# Variants of an antibody Fv on a helix-turn-helix protein

The surface covered by this antibody Fv is mostly helical, with a few loop residues at its edges. It is crowded with charge: arginines and lysines sit close to aspartates and glutamates, and greasy side chains lie between them. The target is a helix-turn-helix protein, a fold best known for binding DNA. Everything here about structure or binding is computed, not measured.

Target sequence: MPRNSASPLPPEVAARLEMLGARIRDARLRRKFRQVDLATRTKLSRSTIEAIERGSPDTAIGAYARALWVMGLDREIDLIADTALDAEGAALEYQPGERRVRVRKGLDNDF

Starting binder, heavy and light chains: VH: QVQLQQSGADLVRPGASVKLSCTASGFELEFRSIHWVKQRPEQGLEWIGRIYAYSGDTKYAPKFQDKATLTADTSSNTAYLQLSSLTSEDTAVYYCGRLGDEDSWGQGTTLTVSS VL: DIVMTQSQKLMSTSVGDRVSITCKASQIIDRKLAWYQQKPGQSPKPLIYLVSKRDTGVPDRFTGSGSGTDFTLTINNVQSDDLADYFCLQYYSSVRTFGAGTKLELK

Co-folded model of the target and the binder:
């Protein structure tokens, strides 16, 4: 198993990225964009657009964001890891005052 | 700066037609949908329809299907709302906008149809 | 068409209060819900998108919440500048529909 650059994605995560790529392609086709039209507007290469539409994990998230932005879908990013949608995170959340880690060095130094 | 600049107030006679304009700056209209909204005095907002400027694809609310015609000219970055067979019921402020996706609204055009 | 119902037509409040404006959709709309503020003589101003995300420049005393078909705009610490009409919009369908609006006035 290679460990020098990036471990292979779990198959289920890779599948989610492939489906994201497919949804981006579908959104482009519904809007009658050619891949070259999207490449021009995003200032990305056509090969980068092709990689996005395959769900390539090696393509920067900023490139995905540009493609979504040109199509007016970038606000959808705001749902990812959204605090309001993360019920388990909310159940685990420290209170604001409890999020501070206090070191008791002041008391030790006094003694 | 994203802006939608609408044409000025208009006074028209019943039975006439009018064409209202909405010019975009700070973004290219070509690859966006432009929506149109009607607001009669002291009433709510009514969605008229939208046009996707790149393809000319339109959708209309049923009550406006025979009243409104949406067009766009991507070379001038301008969308248009044409209203036909005007009556006093067409007296309203008309807004253009990008609704829900990358929200921005024009300043509105007041149309008065005097009998 | 998707019907958006704002059952409160008029709400009276005082500066410093908390107010909640409700909006109900006739079907599930997958969080494609926006809120607008409109002051007399002005175009609608975007407040909230995706149920709960504040638009640019919107003070954090405006919060949106809800799920399924039931949505709420909450205004904490109401200010006199908040006197306006408030509308919800669904943008799940390309055929957009608005709620009828809720007028907020100060006592």
């Amino acid at each position: 198993m290679p460990r020098n650059s990036a471990s292979p994605l779990p198959p289920e995560v890779a599948a989610r990225l492939e489906m994201l790529g497919a949804r981006i392609r579908d959104a482009r086709l519904r809007r009658k964009f050619r891949q070259v039209d999207l490449a021009t507007r995003t200032k990305l290469s056509r090969s980068t657009i092709e990689a996005i539409e395959r769900g390539s994990p090696d393509t920067a998230i900023g490139a995905y964001a540009r493609a979504l932005w040109v199509m007016g879908l970038d606000r959808e990013i705001d749902l990812i890891a959204d605090t309001a949608l993360d019920a388990e995170g909310a159940a685990l959340e420290y209170q604001p005052g409890e999020r501070r880690v206090r070191v008791r060095k002041g008391l030790d130094n006094d003694f | 700066q994203v802006q939608l600049q609408q044409s000025g107030a208009d006074l028209v006679r019943p039975g006439a037609s009018v064409k209202l304009s909405c010019t975009a700056s700070g973004f290219e209209l070509e690859f966006r949908s432009i929506h149109w909204v009607k607001q009669r005095p002291e009433q709510g907002l009514e969605w008229i329809g939208r046009i996707y400027a790149y393809s000319g694809d339109t959708k209309y609310a049923p009550k406006f299907q025979d009243k409104a015609t949406l067009t766009a000219d991507t070379s001038s970055n301008t969308a248009y709302l044409q209203l036909s067979s005007l009556t006093s019921e067409d007296t309203a402020v008309y807004y253009c906008g990008r609704l829900g996706d990358e929200d921005s609204w024009g300043q509105g055009t007041t149309l008065t149809v005097s009998s | 068409d998707i019907v958006m119902t704002q059952s409160q037509k008029l709400m009276s409040t005082s500066v410093g209060d908390r107010v909640s404006i409700t909006c109900k959709a006739s079907q599930i709309i997958d969080r494609k819900l926006a809120w607008y503020q409109q002051k007399p003589g002005q175009s609608p101003k975007p407040l909230i998108y995706l149920v709960s995300k504040r638009d640019t420049g919107v003070p954090d005393r405006f919060t949106g919440s809800g799920s399924g078909t039931d949505f709420t705009l909450t205004i904490n610490n109401v200010q006199s500048d908040d006197l306006a009409d408030y509308f919800c919009l669904q943008y799940y369908s390309s055929v957009r529909t608005f709620g009828a609006g809720t007028k907020l006035e100060l006592k």

Numbering runs sequentially along each chain shown. In the starting model, heavy E28 and E30 form salt bridges with the target's R41, and heavy R32 hydrogen-bonds to the backbone of the target's W69 and V70. Heavy Y52 and Y54 lie on the target's R31 and K32. On the light chain, K32 pairs with the target's E76, D55 pairs with its R75, and L50 rests on its L79. This design is the first baseline.

## 1. Heavy S33F + light K53F

Heavy S33, in CDR-H1, has no steady target contact. Light K53, in CDR-L2, forms a salt bridge with the target's D82 and hydrogen-bonds to the backbone of D78.

Predicted summary for S33F + K53F: an improvement. The variant becomes the baseline.

Heavy F33 only grazes the target's R31. Light F53 gives up the polar bonds and lies against D78, L79 and D82, while light R31 also reaches L79. A likely reason is that an aromatic ring suits greasy L79 better than a charged lysine does, though the two changes are not separated.

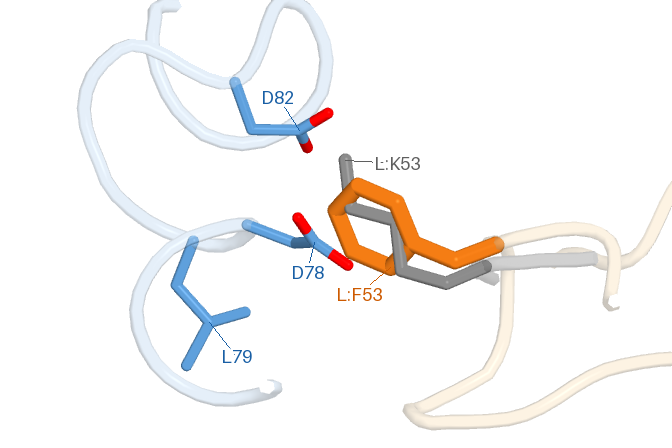
Close-up of light K53F, with the target's D78, L79 and D82 in blue, the old side chain in gray and the new one in orange. Here and below, any dashes link polar atoms that lie close in one sampled model; the text follows the consensus of the predictions, so the two can differ.

## 2. Heavy F31I + G56D + G100Y

Heavy F31, in CDR-H1, packs against the target's F33 and R41. G56, in CDR-H2, touches nothing steadily. G100, in CDR-H3, offers a backbone hydrogen bond to the target's R75.

If F31I + G56D + G100Y goes ahead, the running best will be clearly outperformed as a binder of the target, by prediction. It does go ahead, as the new baseline.

I31 keeps both of F31's contacts and D56 still has none. Y100 keeps the backbone bond and adds a hydrogen bond to E76, and heavy Y54 gains one to D37. Heavy D103 loses its salt bridge with R75, and E102 its contact with G72. The added hydrogen bonds may outweigh those losses, but no single change can take the credit.

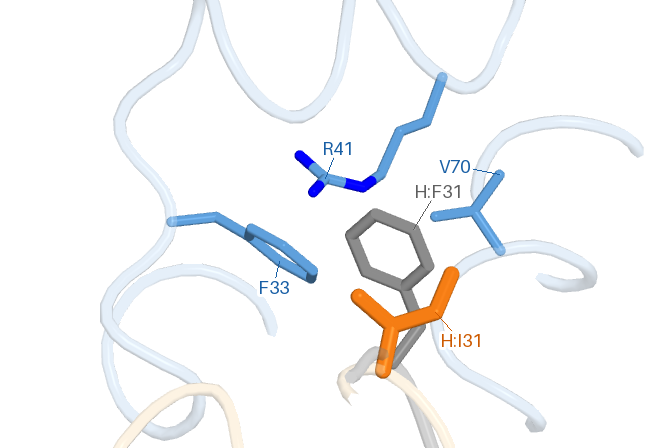
Close-up of heavy F31I, the old binder laid onto the new pose, with the target's F33, R41 and V70.

## 3. Heavy I31Q + light F53W

Heavy I31 packs on the target's F33 and R41; light F53 covers D78, L79 and D82.

Looked at I31Q + F53W today. Predicted call: strongly reduces binding. The baseline stays.

The model settles on no reliable position for either new side chain. Glutamine is polar where isoleucine is greasy, which may count against it beside F33. The contacts cannot say why tryptophan, also aromatic, comes with a loss.

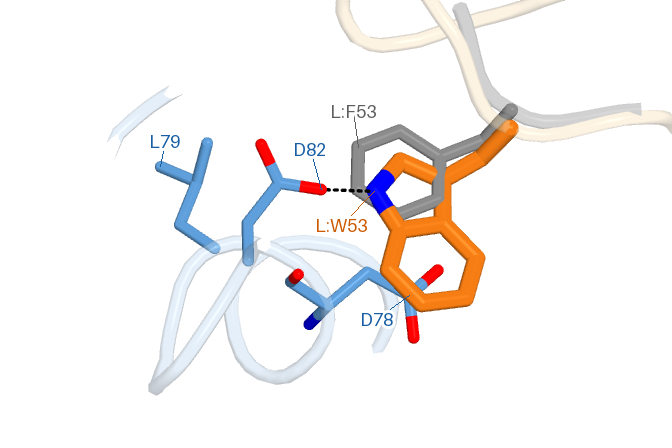
Close-up of light F53W, with the target's D78, L79 and D82.

## 4. Heavy Y54F + E102I + light I29V + V95P

Heavy Y54, in CDR-H2, packs on the target's K32 and F33 and hydrogen-bonds to D37. Heavy E102 and light I29 and V95, all in CDR loops, have no steady target contact.

Predicted summary for Y54F + E102I + I29V + V95P: an improvement. The baseline moves to this variant.

F54 loses the hydrogen bond but packs on K32, F33 and D37. The other three new residues still touch nothing. Nearby, heavy D101 forms a salt bridge with the target's R75, D103 packs on R75, and Y100 trades its backbone bond to R75 for a hydrogen bond to R31. The new acid-to-arginine pairing is a plausible source of the gain, though four changes share it.

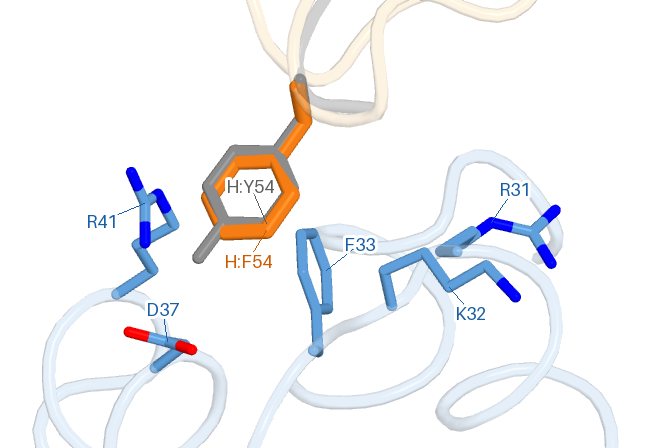
Close-up of heavy Y54F, with the target's R31, K32, F33, D37 and R41.

## 5. Heavy Y52I + light F53N

Heavy Y52, in CDR-H2, packs on the target's R31. Light F53 holds D78, L79 and D82.

If Y52I + F53N goes ahead, the running best will, on the computed ranking, remain much the better binder of the target. The baseline stays.

I52 keeps R31 and adds F33, but N53 merely brushes D78 and D82 and leaves L79. Heavy Y100 loses its bond to R31, and D101 swaps its salt bridge with R75 for a backbone hydrogen bond. Asparagine, small and polar, probably makes a poor partner for L79.

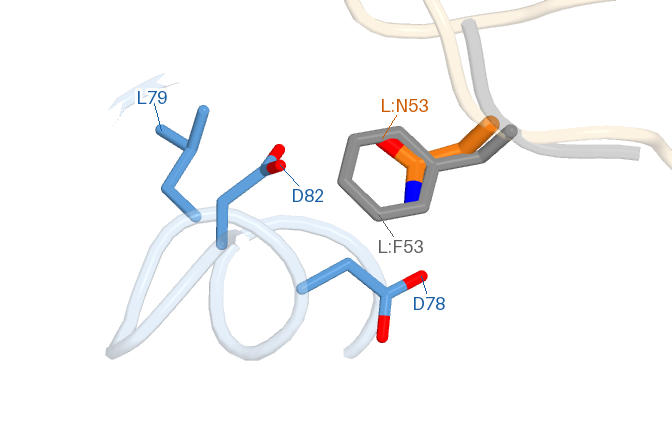
Close-up of light F53N, with the target's D78, L79 and D82.

## 6. Heavy F54I + light Y49F

Heavy F54 packs on the target's K32, F33 and D37. Light Y49, a framework residue, packs on R75 and hydrogen-bonds to D78.

Looked at F54I + Y49F today. Predicted call: strongly reduces binding. The baseline stays.

I54 keeps only F33. F49 still lies on R75 but has no hydroxyl with which to bond D78, a likely part of the cost. Heavy Y100's bond to the target's R31 and light K32's salt bridge with E76 also disappear.

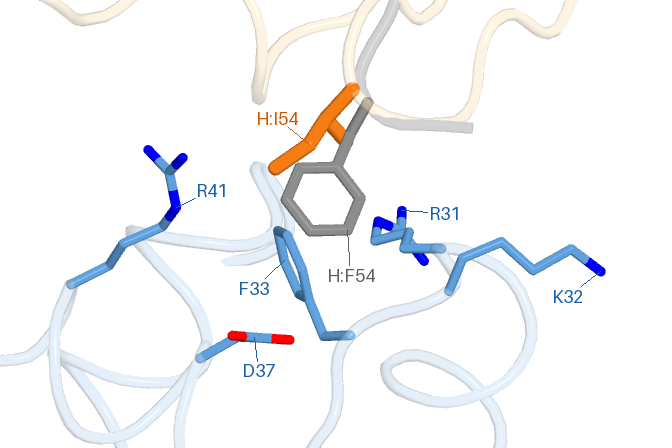
Close-up of heavy F54I, with the target's R31, K32, F33, D37 and R41.

## 7. Heavy D101I + light F53H

Heavy D101, in CDR-H3, forms a salt bridge with the target's R75. Light F53 again covers D78, L79 and D82.

Predicted summary for D101I + F53H: a setback. The baseline stays.

I101 packs on R75 but carries no charge to pair with it, which probably hurts. H53 gains a hydrogen bond to D82 and loses L79. Heavy Y100 lets go of the target's R31.

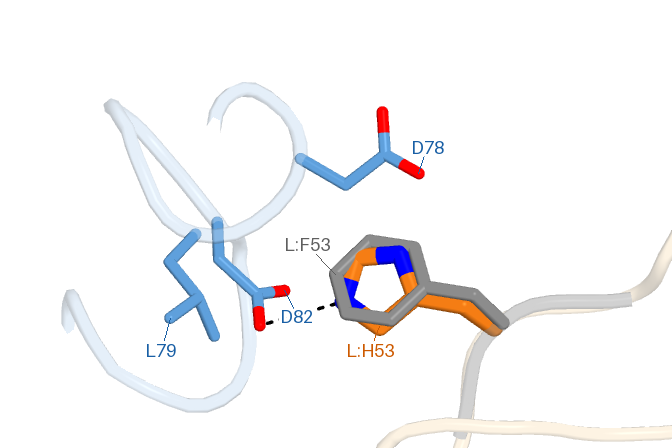
Close-up of light F53H, with the target's D78, L79 and D82.

## 8. Heavy S55T + D56G + D103G

Heavy S55 packs on the target's K32, and its neighbor D56 touches nothing. Heavy D103, in CDR-H3, packs on R75 and forms a salt bridge with it.

If S55T + D56G + D103G goes ahead, the running best is expected to be the better binder of the target. The baseline stays.

T55 touches both R31 and K32, while G56 and G103 have no steady contact. Heavy F54 leaves K32, and Y100 returns from R31 to a backbone bond with R75. Glycine has no charge to offer R75, so losing D103 is a reasonable suspect.

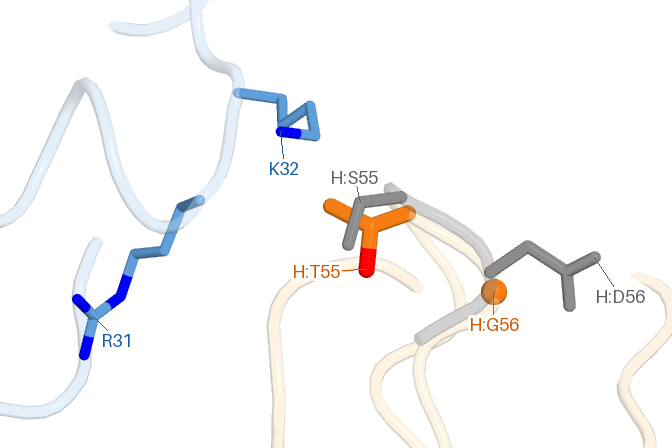
Close-up of heavy S55T and D56G, with the target's R31 and K32.

## 9. Heavy R32K + F54E + L99M

Heavy R32, in CDR-H1, hydrogen-bonds to the backbone of the target's W69 and V70. F54 packs on K32, F33 and D37, and L99, in CDR-H3, just grazes G72.

Looked at R32K + F54E + L99M today. Predicted call: strongly reduces binding. The baseline stays.

None of the three new side chains is placed reliably, so the contacts do not explain the loss. Lysine keeps arginine's positive charge, which suggests that charge alone does not account for what R32 does.

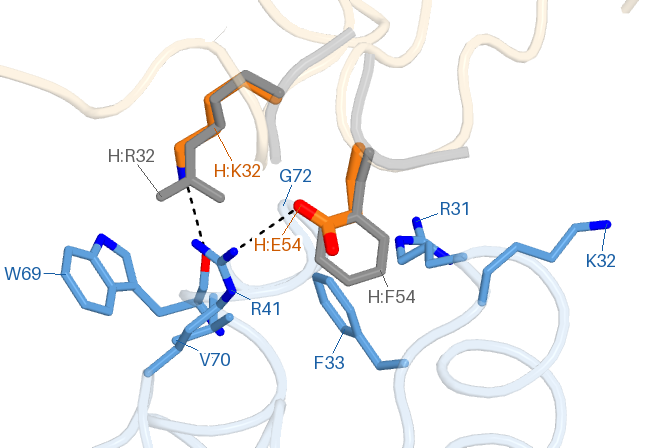
Close-up of heavy F54E and R32K, with the target's R31, K32, F33, R41, W69, V70 and G72.

## 10. Heavy I31M + F54D

Heavy I31 packs on the target's F33 and R41; heavy F54 on K32, F33 and D37.

Predicted summary for I31M + F54D: a large setback. The baseline stays.

M31 shifts to V70. D54 keeps F33 and forms a salt bridge with R41, but heavy E28 loses its own bridge to that arginine, and S55 leaves K32. The new charge pair may therefore replace an old one rather than add to it, at the price of aromatic packing.

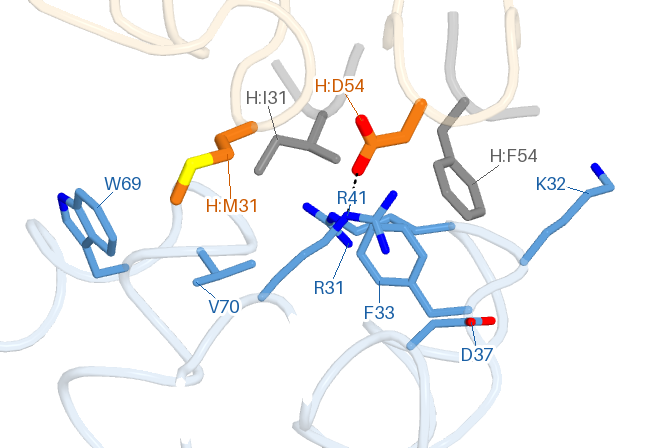
Close-up of heavy I31M and F54D, with the target's R31, K32, F33, D37, R41, W69 and V70.

## 11. Heavy I31F + light F53K + D55E

Heavy I31 packs on the target's F33 and R41, and light F53 on D78, L79 and D82. Light D55, in CDR-L2, forms a salt bridge with R75. The first two changes restore residues of the starting design.

If I31F + F53K + D55E goes ahead, the running best will, by prediction, stay far the better binder of the target. The baseline stays.

F31 keeps I31's contacts and E55 keeps the salt bridge. K53 regains its bonds to D82 and the D78 backbone but not L79, so its charge may not make up for the missing greasy contact. Heavy E30 also loses R41, and F54 loses D37.

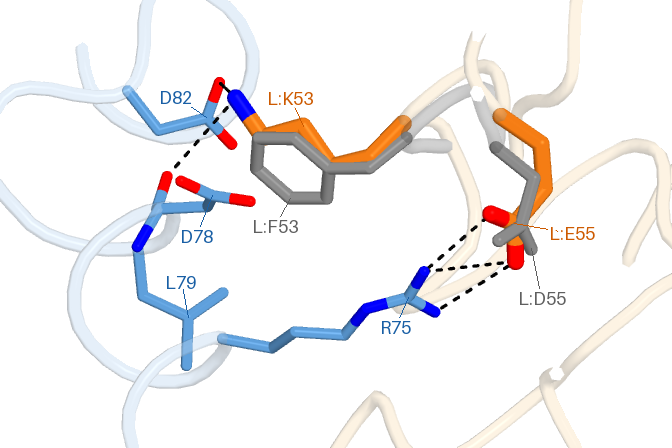
Close-up of light F53K and D55E, with the target's R75, D78, L79 and D82.

## 12. Heavy I31Y + light F53Y

Both positions are as before: heavy I31 on the target's F33 and R41, light F53 on D78, L79 and D82.

Looked at I31Y + F53Y today. Predicted call: strongly reduces binding. The baseline stays.

Y31 holds the same two residues. Y53 hydrogen-bonds to D82 and the D78 backbone, yet no longer packs on L79. Extra polar bonds apparently do not compensate, though the change at 31 may share the blame.

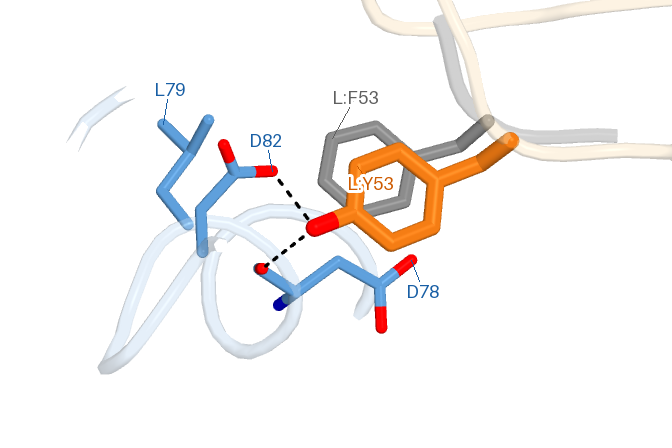
Close-up of light F53Y, with the target's D78, L79 and D82.

## 13. Heavy L29I + I31M + Y52F + light R31L

Heavy L29 has no steady target contact. Heavy I31 packs on the target's F33 and R41, heavy Y52 on R31, and light R31, in CDR-L1, on L79.

Predicted summary for L29I + I31M + Y52F + R31L: a large setback. The baseline stays.

Here the contacts offer no explanation. I29 remains idle, M31 and light L31 keep their partners, and F52 even adds F33.

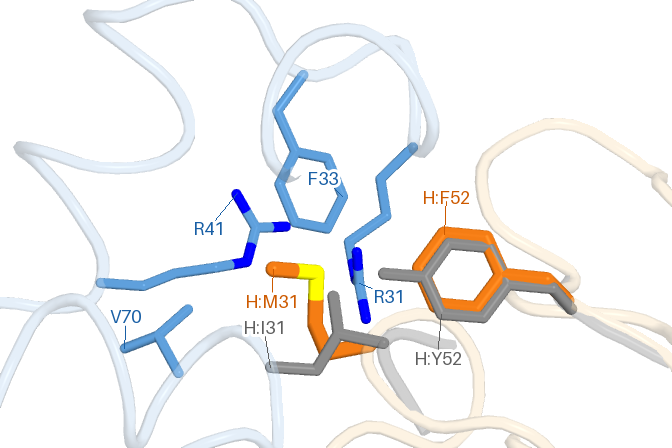
Close-up of heavy I31M and Y52F, with the target's R31, F33, R41 and V70.

## 14. Heavy S55Y + Y100V + light L50I + F53K

Heavy S55 packs on the target's K32, and heavy Y100 hydrogen-bonds to R31. Light L50 packs on L79, and light F53 on D78, L79 and D82.

If S55Y + Y100V + L50I + F53K goes ahead, the running best is predicted to remain much the better binder of the target. The baseline stays.

Y55 packs on R31 and K32 and bonds to the backbone of R30. I50 keeps L79, and K53 again trades L79 for polar bonds to D78 and D82. V100, with no polar group in its side chain, loses R31, a likely cost. Heavy F54 also leaves K32 and D37.

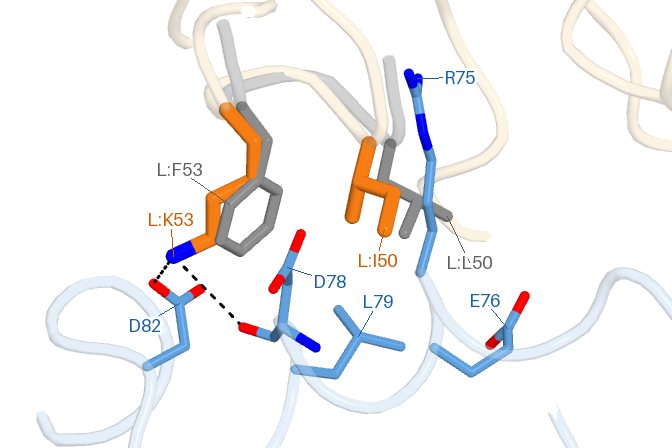
Close-up of light F53K and L50I, with the target's R75, E76, D78, L79 and D82.

## 15. Heavy R32Y + F54N

Heavy R32 bonds to the backbone of the target's W69 and V70; heavy F54 packs on K32, F33 and D37.

Looked at R32Y + F54N today. Predicted call: strongly reduces binding. The baseline stays.

Y32 only skims W69. N54 keeps F33 and bonds to the backbone of R31, but drops K32 and D37. Heavy L99 gains G72. Losing arginine's backbone bonds probably matters, though F54N changes at the same time.

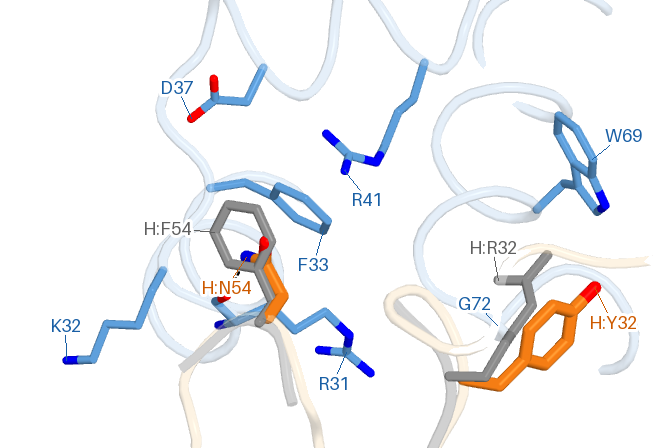
Close-up of heavy F54N and R32Y, with the target's R31, K32, F33, D37, R41, W69 and G72.

## The best design

The overall best is the variant built around heavy Y54F, which also carries the changes from the first two variants. It is predicted to bind far better than the starting design, and its modelled interface is confident.

Final binder, heavy and light chains: VH: QVQLQQSGADLVRPGASVKLSCTASGFELEIRFIHWVKQRPEQGLEWIGRIYAFSDDTKYAPKFQDKATLTADTSSNTAYLQLSSLTSEDTAVYYCGRLYDIDSWGQGTTLTVSS VL: DIVMTQSQKLMSTSVGDRVSITCKASQIVDRKLAWYQQKPGQSPKPLIYLVSFRDTGVPDRFTGSGSGTDFTLTINNVQSDDLADYFCLQYYSSPRTFGAGTKLELK

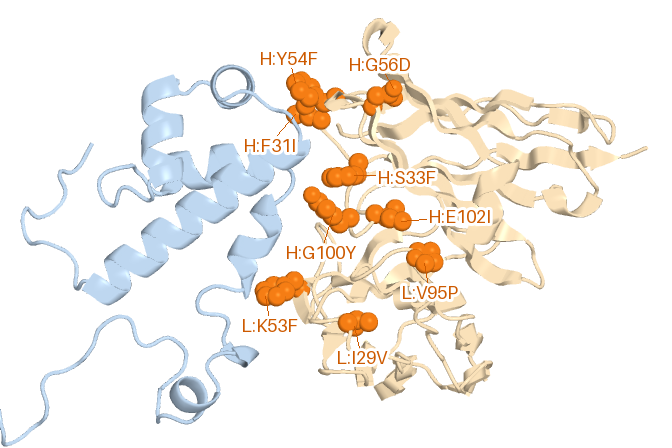
The whole final complex, target in pale blue and binder in pale orange, with the side chains that differ from the start as orange spheres.

## What this target wants from a binder

The predictions favor a greasy, aromatic residue at light 53. Phenylalanine is the only residue there modelled against the target's L79; lysine, asparagine, histidine and tyrosine miss it, and tryptophan is never placed reliably. Heavy 54 also favors phenylalanine, over K32, F33 and D37. Isoleucine, glutamate, aspartate and asparagine all appear in losing variants. Every one of these tests includes another change, so the pattern is suggestive, not proven.

Charge should be matched. The target's R75 is best met by acids, at heavy 101 and 103 and light 55, and R41 by heavy E28 and E30. Light K32 answers E76. Heavy R32, bonded to the W69 and V70 backbone, looks worth keeping, since both lysine and tyrosine come with large predicted losses. Tyrosine at heavy 100 and light 49 supplies useful hydrogen bonds.

Isoleucine is favored at heavy 31, but the reason is unclear: phenylalanine, tyrosine and methionine can keep the same contacts and still sit in losing variants. What to avoid is trading the greasy contact with L79 for extra polar bonds, or removing the acids that face R75. A similar list of contacts is no guarantee of similar predicted binding.